# A minibinder on the strands of a clan AA aspartic protease

The starting design, a helical minibinder of 81 residues, lay across the strands of a clan AA aspartic protease from Actinomycetes.

Target: MLRLTAVEVGFFEDYEDDETLEVGIAGVDGAGVRRSFSIQRSTYEPDEQEVRSGMDSYCVSTEQGFTVYGCLRGVRLTGALLTLEFTAEDAEILDVPTPVEVDLNGSGVDDVNLSGRLREILDWGAPEKRPRLIGLSAAGPPSDQ

Starting binder: FDLIKALREVSLEFYYLFRKRVKKVFKEEGLYEEARKGNPELRLARPPLEKNIFEKLKEEYPEAYEKIVEEFKKLKEEAEQ

Modelled complex:
């Protein structure tokens, strides 16, 4: 298990050049070591080449440059605590302990907006690659009602 | 200059701005349409599994790589002003 205090959360949308939706999360551990995660999907449906290559889901990239598609088993947001649960195999490829817990207090991020962005990215693509989503609101305006 | 190591130390917003600079170099070097057509080996966003595009560019397109390093340094100087 890895526990981070968030120092930066970013939302990036690019419909023209990269054609991606992205959430970036950066935090520091108890020793002050920075770790970061980029969670992305395309804005378009994967084509046949992408499906054959396994690029038919969101992907997660780390600050070290590792990337895995469809690597999350679960994502939980409870209060200001974001939990990313990877499969053991994919966590090893990403060189990250699982789960990763991110304390969002002090980051200034709107947790309803984060919830919606994450659901929009993660609840997409190959059904078997979609993680369980717990505590995430529906996509759209900041309203979980 | 070790671009990959330097990129590990920048903010998320810096990296996002840097990706836009890389796309300009891709357009200048004639690589943009190949990346846009979904060639996984040229993707900067949503890259292939365990593939680092900058390693590929350094090996196969060294002139484009050099321009990209220059853009990183320019952006870093702008951010530090």
């Amino acid at each position: 298990m890895l526990r981070l205090t968030a120092v930066e959360v970013g939302f990036f949308e690019d419909y023209e050049d990269d054609e991606t939706l992205e959430v970036g999360i950066a935090g520091v551990d108890g020793a002050g070591v920075r770790r970061s995660f980029s969670i992305q999907r395309s804005t378009y449906e994967p084509d046949e080449q992408e499906v054959r290559s396994g690029m038919d889901s969101y992907c997660v990239s780390t600050e070290q440059g590792f990337t895995v598609y469809g690597c999350l088993r679960g994502v939980r947001l409870t209060g200001a605590l974001l939990t990313l649960e990877f499969t053991a195999e994919d966590a090893e490829i990403l060189d990250v302990p699982t789960p990763v817990e991110v304390d969002l207090n002090g980051s200034g991020v709107d947790d309803v907006n984060l919830s919606g962005r994450l659901r929009e990215i993660l609840d997409w693509g190959a059904p078997e690659k979609r993680p369980r989503l717990i505590g995430l609101s529906a996509a759209g305006p900041p309203s979980d009602q | 200059f070790d671009l990959i190591k330097a990129l590990r130390e920048v903010s998320l917003e810096f990296y996002y701005l840097f990706r836009k600079r890389v796309k300009k170099v891709f357009k200048e070097e004639g690589l943009y349409e190949e990346a846009r057509k979904g060639n996984p080996e040229l993707r900067l966003a949503r890259p292939p599994l365990e593939k680092n595009i900058f390693e590929k560019l350094k090996e196969e397109y060294p002139e484009a790589y050099e321009k990209i390093v220059e853009e990183f340094k320019k952006l870093k100087e702008e951010a530090e002003q």

In binder helix 2, L12 and Y16 rested against target F12, while R19, K20 and K23 formed salt bridges among target D14, D18 and E22. Helix 4 and the following loop reached toward target T67 and Y69. All structures and binding changes here came from computational prediction, and none was measured. Each design was built on, and compared with, the best one so far, called the template.

## Helix 2 and the loop after helix 4

Carrying R8A/L12K/E13D/E50Y, the predicted complex appeared far less stable than with the starting template. Binder L12 had sat on target F12, G24, I25 and A26, a largely nonpolar patch that may suit lysine poorly. No reliable placement emerged, so the new contacts were unknown.

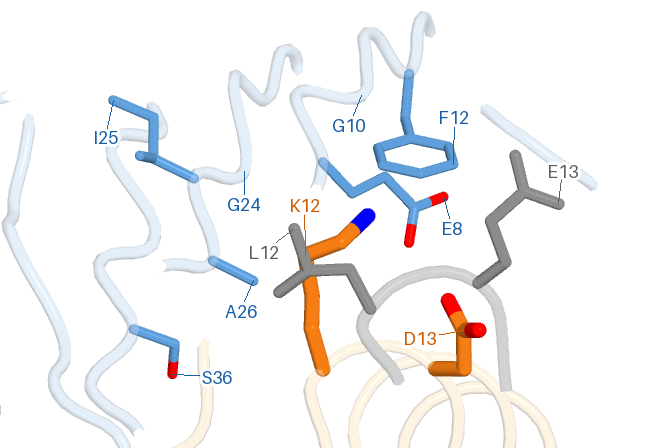
L12K and E13D near target E8, F12 and A26, with old side chains gray, new ones orange and target residues blue. In every panel, a dashed line is a polar contact in that particular model; a bond that most other predictions lack is treated as absent in the text.

With L12H/E50Y, predicted binding came out far weaker, again without a dependable pose. Histidine put a polar ring in place of that same leucine, although E50Y, at a binder position with no steady contact, could also have been responsible.

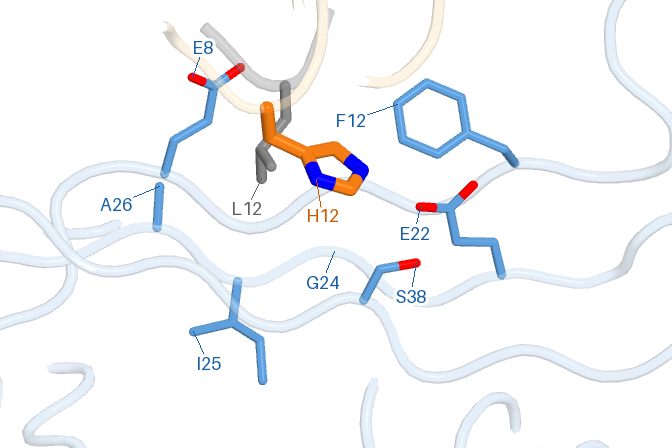
L12H near target F12, G24 and A26.

R46L/P47M seemed to hurt predicted binding, leaving the binder's position uncertain. Binder R46 had salt-bridged target E50 and hydrogen-bonded to target Q40, M55 and Y69, while binder P47 lay on target T67. Leucine could not reproduce arginine's polar side-chain bonds, a plausible cost in this pose.

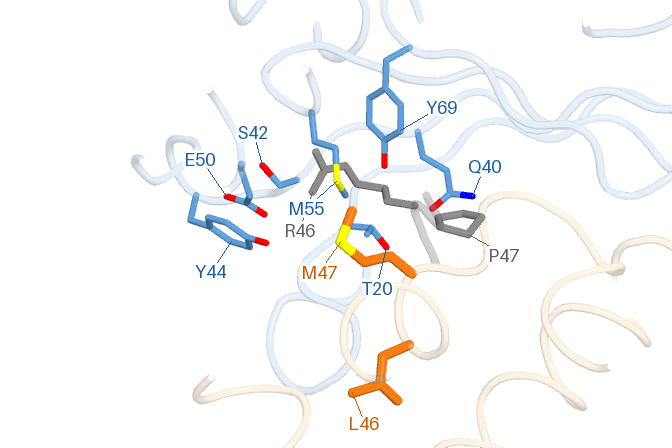
R46L and P47M, overlaid on the template's pose, near target Q40, E50 and Y69.

Carrying L12F/E13K/G38F/P40F, the modelled complex appeared far less stable and had no settled arrangement. Phenylalanine kept binder position 12 nonpolar but may have been too bulky. The charge reversal beside target F12 and the other new rings, at binder positions with little contact, confounded that reading.

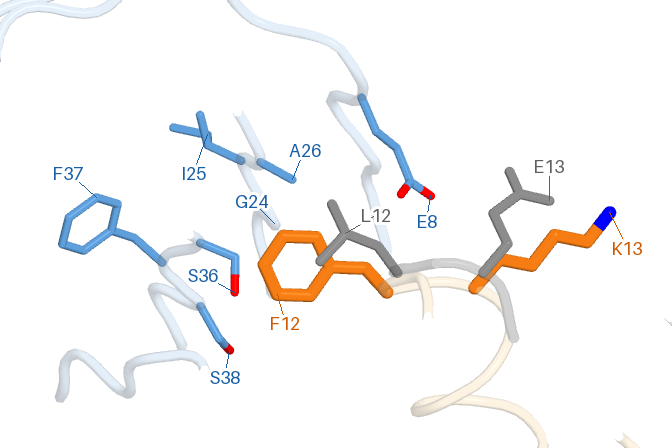
L12F and E13K near target E8, G24 and A26.

With V10D/L12K/R43V/P47F, predicted binding came out far weaker, with no trustworthy pose. Lysine again replaced the binder's leucine, and valine removed the charge that binder R43 had offered target E50. Either could have contributed.

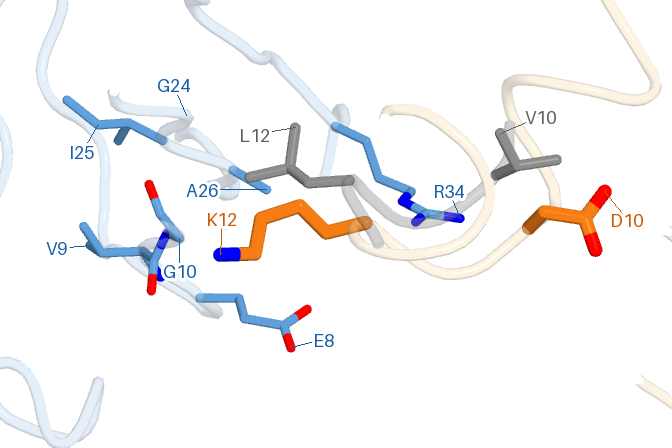
L12K and V10D near target E8, A26 and R34.

R8S/L12P/P47K/E50D seemed to help predicted binding greatly, and this design became the template. The pose shifted. Binder P12 kept leucine's packing on target E8, F12, G24 and A26, giving up target I25 and the backbone hydrogen bond to E8. Proline is compact, nonpolar and comfortable at the start of a helix, which may suit this spot.

Binder S8 now touched target E63, where R8 had touched Q64. Binder K47 lay on target M55 and Y69, and binder D50 made a new hydrogen bond to target T67. Binder K23 gained hydrogen bonds to target T20 and the D18 backbone, and binder Y15 settled on target S38. No single replacement could be credited.

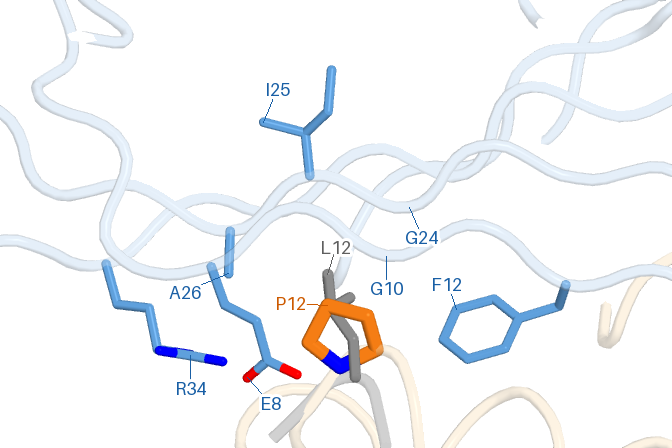
L12P near target F12, G24 and A26.

## Around target R34 and S38

Carrying E9W/Y15G, the predicted complex appeared far less stable than the template's. Binder W9 only grazed target R34, as glutamate had. Glycine abandoned the packing on target S38 and may have loosened helix 2; the hydrogen bonds from binder K23 and D50 to target T20 and T67 also disappeared.

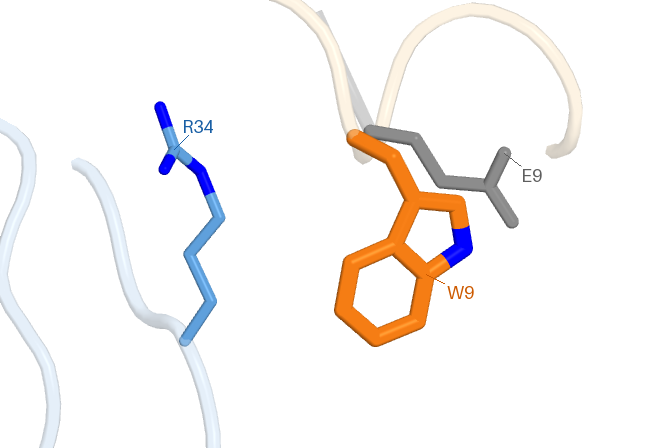
E9W beside target R34.

With V10E/Y15R, predicted binding came out stronger, and both replacements were carried into a new template. The local contacts did not explain why. Binder position 10 lost its backbone hydrogen bond to target R34, and R15 traded tyrosine's packing for glancing contact with target S36, T62 and E63. Farther away, binder R36 gained a backbone hydrogen bond to target Q49, though binder E13 approached the like-charged target E8. Longer-range attraction to target R34 and E63 may have helped.

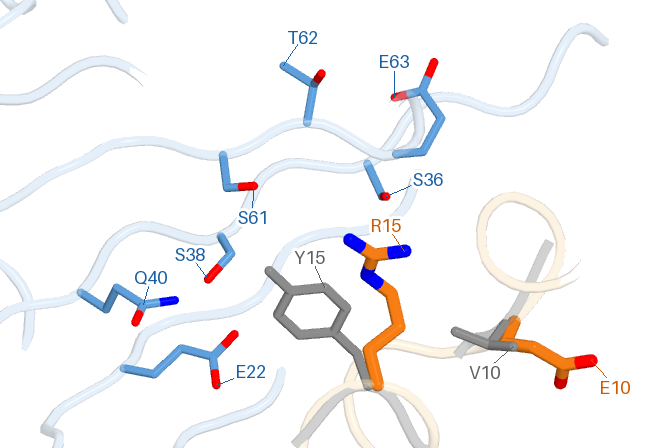
Y15R and V10E, with target S36, S38, T62 and E63.

## The acidic patch and the supporting helices

E9D/S11L/R19L/K51A seemed to hurt predicted binding badly, and no clear pose survived. Binder positions 9 and 11 had been marginal, and K51 had bonded to target G65 through its backbone. The likeliest suspect was R19L, since leucine cannot replace salt bridges to target D18 and E22.

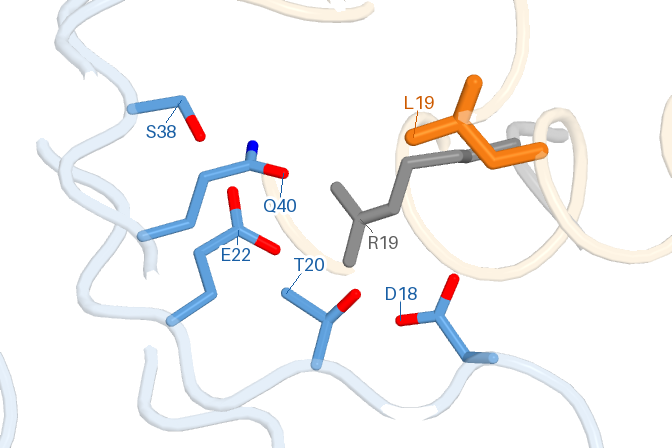
R19L, overlaid on the template's pose, near target D18 and E22.

Carrying K24E/E77A, the modelled complex appeared far less stable and could not be placed reliably. Neither binder residue had steadily touched the target, so contacts offered no explanation. Added negative charge beside binder K23, near an acidic surface, was one possibility.

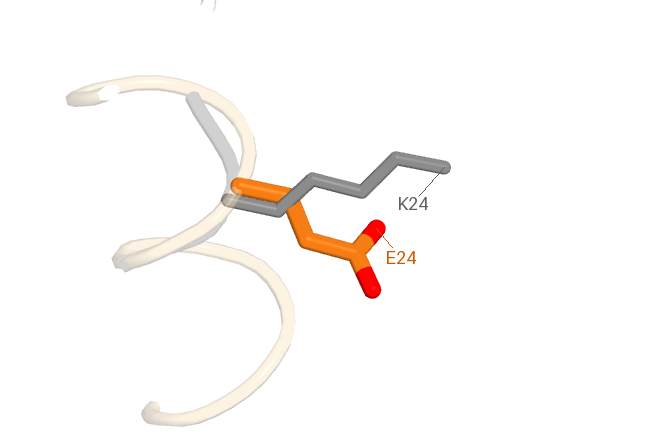
K24E, overlaid on the template's pose, with no target residue close enough to draw.

With E9D/E10D/E13F/R15Q, predicted binding came out far weaker. The binder's aspartates still brushed target R34, and Q15 only skimmed target S36. Binder F13 kept the packing on target F12 and removed the like-charge pairing with target E8, but that relief was not enough. Binder K20, K23 and R36 lost contacts with target D18, T20 and Q49, respectively.

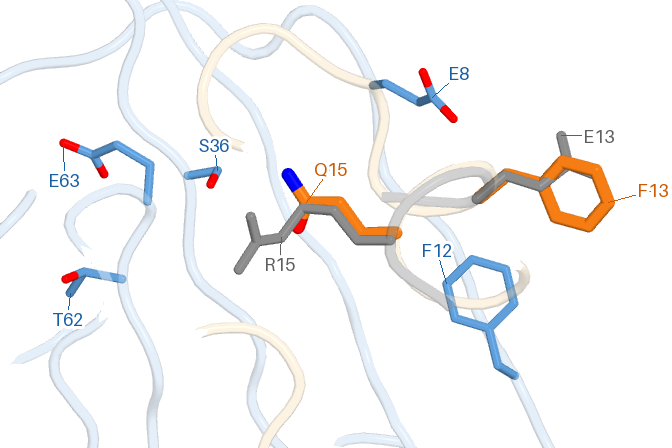
E13F and R15Q, with target E8, F12, S36 and E63.

S8K/K47Y/L49Q/D50Q seemed to hurt predicted binding severely. Binder K8 still touched target E63, but none of the replaced loop residues held a steady contact. The packing of binder K47 and L44 on target Y69 vanished, as did the D50 hydrogen bond to target T67, suggesting that this side had come loose.

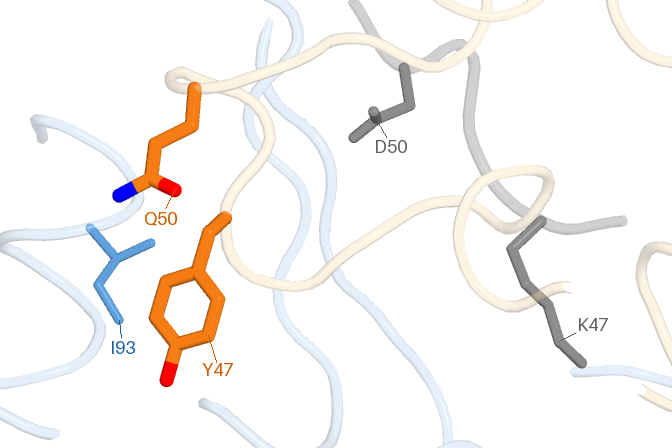
K47Y and D50Q near target I93, with the old binder overlaid on the new pose.

Carrying K24E/I53G, the predicted complex appeared far less stable. Neither binder position steadily touched the target before or after. Binder K47 gained contact with target E50, but K20, K23 and R36 again lost contacts. Glycine may have destabilized helix 5, although K24E had now accompanied two large losses.

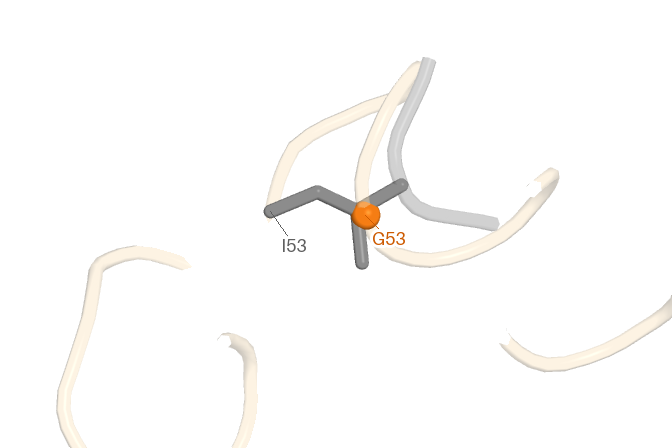
I53G, with no target residue close enough to draw.

With E10G/K23R/R46K/P48Q, predicted binding came out weaker, despite new polar contacts. Binder R23 salt-bridged target D14 and D18 but lacked lysine's hydrogen bonds. Binder position 46, barely engaged in this template, now salt-bridged target E19. Binder Q48 hydrogen-bonded to target S38, where proline had rested on T67, and G10 remained marginal. Losing the contacts of binder R36 and R43 with target Q49 may have helped offset the gains.

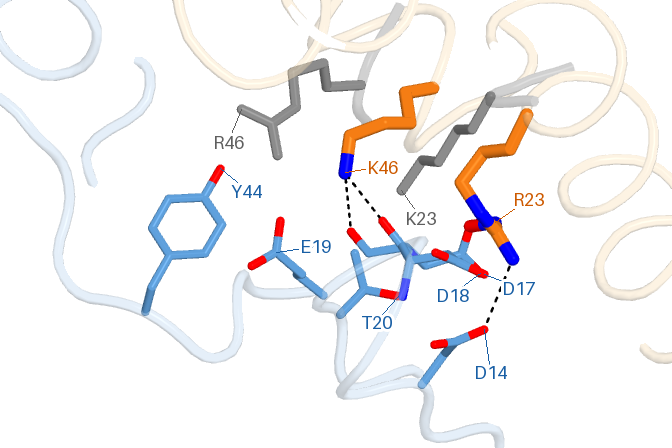
K23R and R46K near target D14, D18, E19 and T20.

S11E/R19E/R36L/D50Q seemed to hurt predicted binding greatly, leaving no credible pose. R19E put an acid where the binder had faced target D18 and E22, probably turning attraction into repulsion. The design also removed the arginine that bridged target D47 and the aspartate that bonded to target T67.

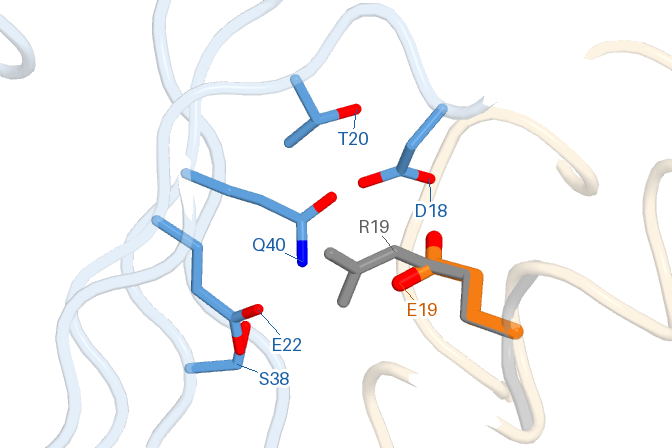
R19E, overlaid on the template's pose, near target D18 and E22.

Carrying K5E/E34P, the modelled complex appeared far less stable, its arrangement uncertain. Neither binder position had made steady contact, so any explanation was indirect. Proline might have distorted helix 3, which carried binder R36.

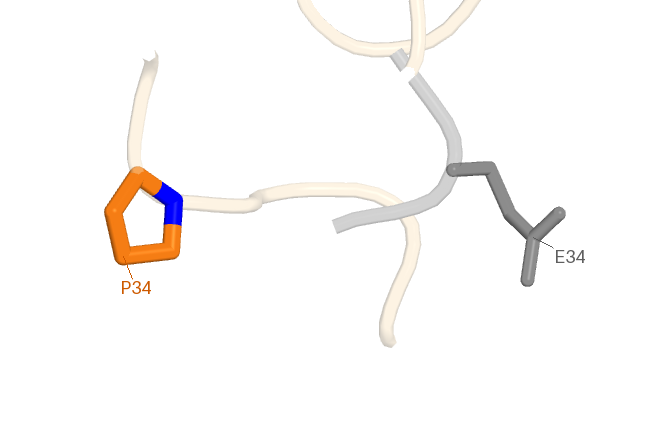
E34P, overlaid on the template's pose, with no target residue close enough to draw.

## Along helix 2

With S8G/P12L/R15Y/K47A, predicted binding came out far weaker. Restored binder L12 regained target I25 and the backbone bond to E8 but missed target F12, and Y15 made only light contact. Binder G8 traded target E63 for a backbone bond to R34, while A47 and L44 largely released target Y69. Binder R19 gained hydrogen bonds to target T20 and Q40, but K23 lost its own to T20. With four replacements together, the reversions could not be judged separately.

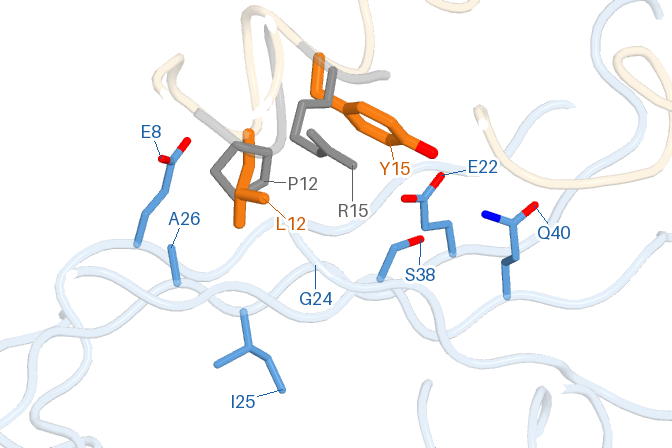
P12L and R15Y near target E22, G24, A26 and S38.

E10S/K23N seemed to hurt predicted binding. Binder S10 stayed at the fringe of target R34. Binder N23 still hydrogen-bonded to target D18 but lost lysine's salt bridge and its bond to target T20, consistent with a shorter, neutral side chain. Binder R19 picked up T20 without rescuing the design.

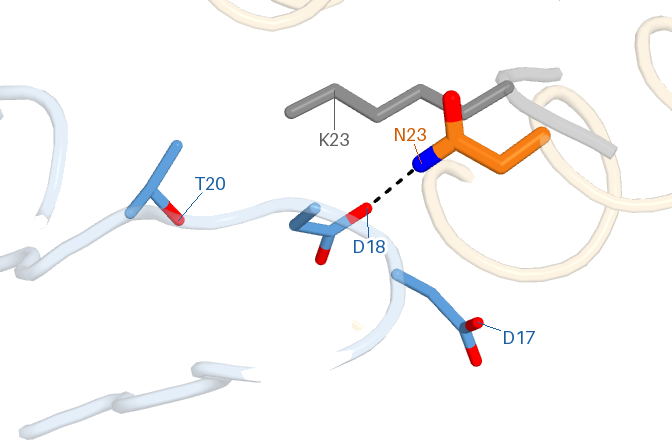
K23N near target D17, D18 and T20.

## What the target wants

The best design carried R8S/V10E/L12P/Y15R/P47K/E50D. It had a confidently modelled interface and far stronger predicted binding than the start.

Final binder: FDLIKALSEESPEFRYLFRKRVKKVFKEEGLYEEARKGNPELRLARKPLDKNIFEKLKEEYPEAYEKIVEEFKKLKEEAEQ

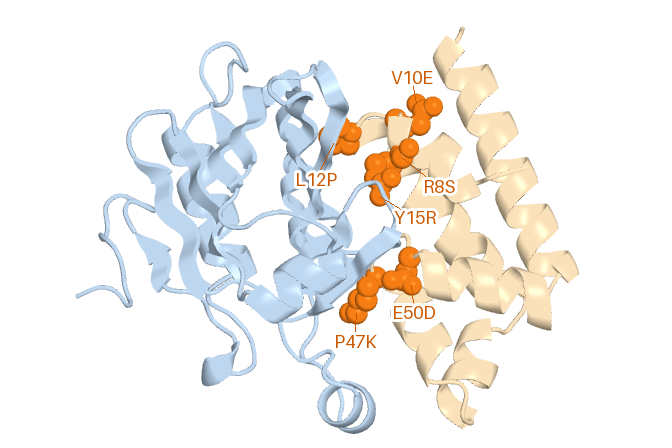
The final complex, with the target pale blue, the binder pale orange and side chains differing from the start as orange spheres.

The predictions favored a compact, nonpolar residue at binder position 12, against target F12, G24 and A26, with binder Y16 alongside. They also favored long, basic side chains at binder positions 19, 20 and 23, facing target D14, D18 and E22. The hydrogen bond from binder K23 to target T20 was repeatedly missing from designs predicted to be weaker.

On the other side, the favored arrangement put binder L44 and K47 on target Y69, P48 and D50 on target T67, and the K51 backbone on target G65. Binder R36 supplied a positive charge for target D47. Binder E10 and R15 were favored as a pair, though they made little direct contact.

The predictions argued against charged or ring-bearing replacements at position 12 other than proline, against removing positive charge from helix 2, and against glycine or proline within the helices. Every design combined replacements, so these preferences remain inferences, and extra contacts alone did not guarantee stronger predicted binding.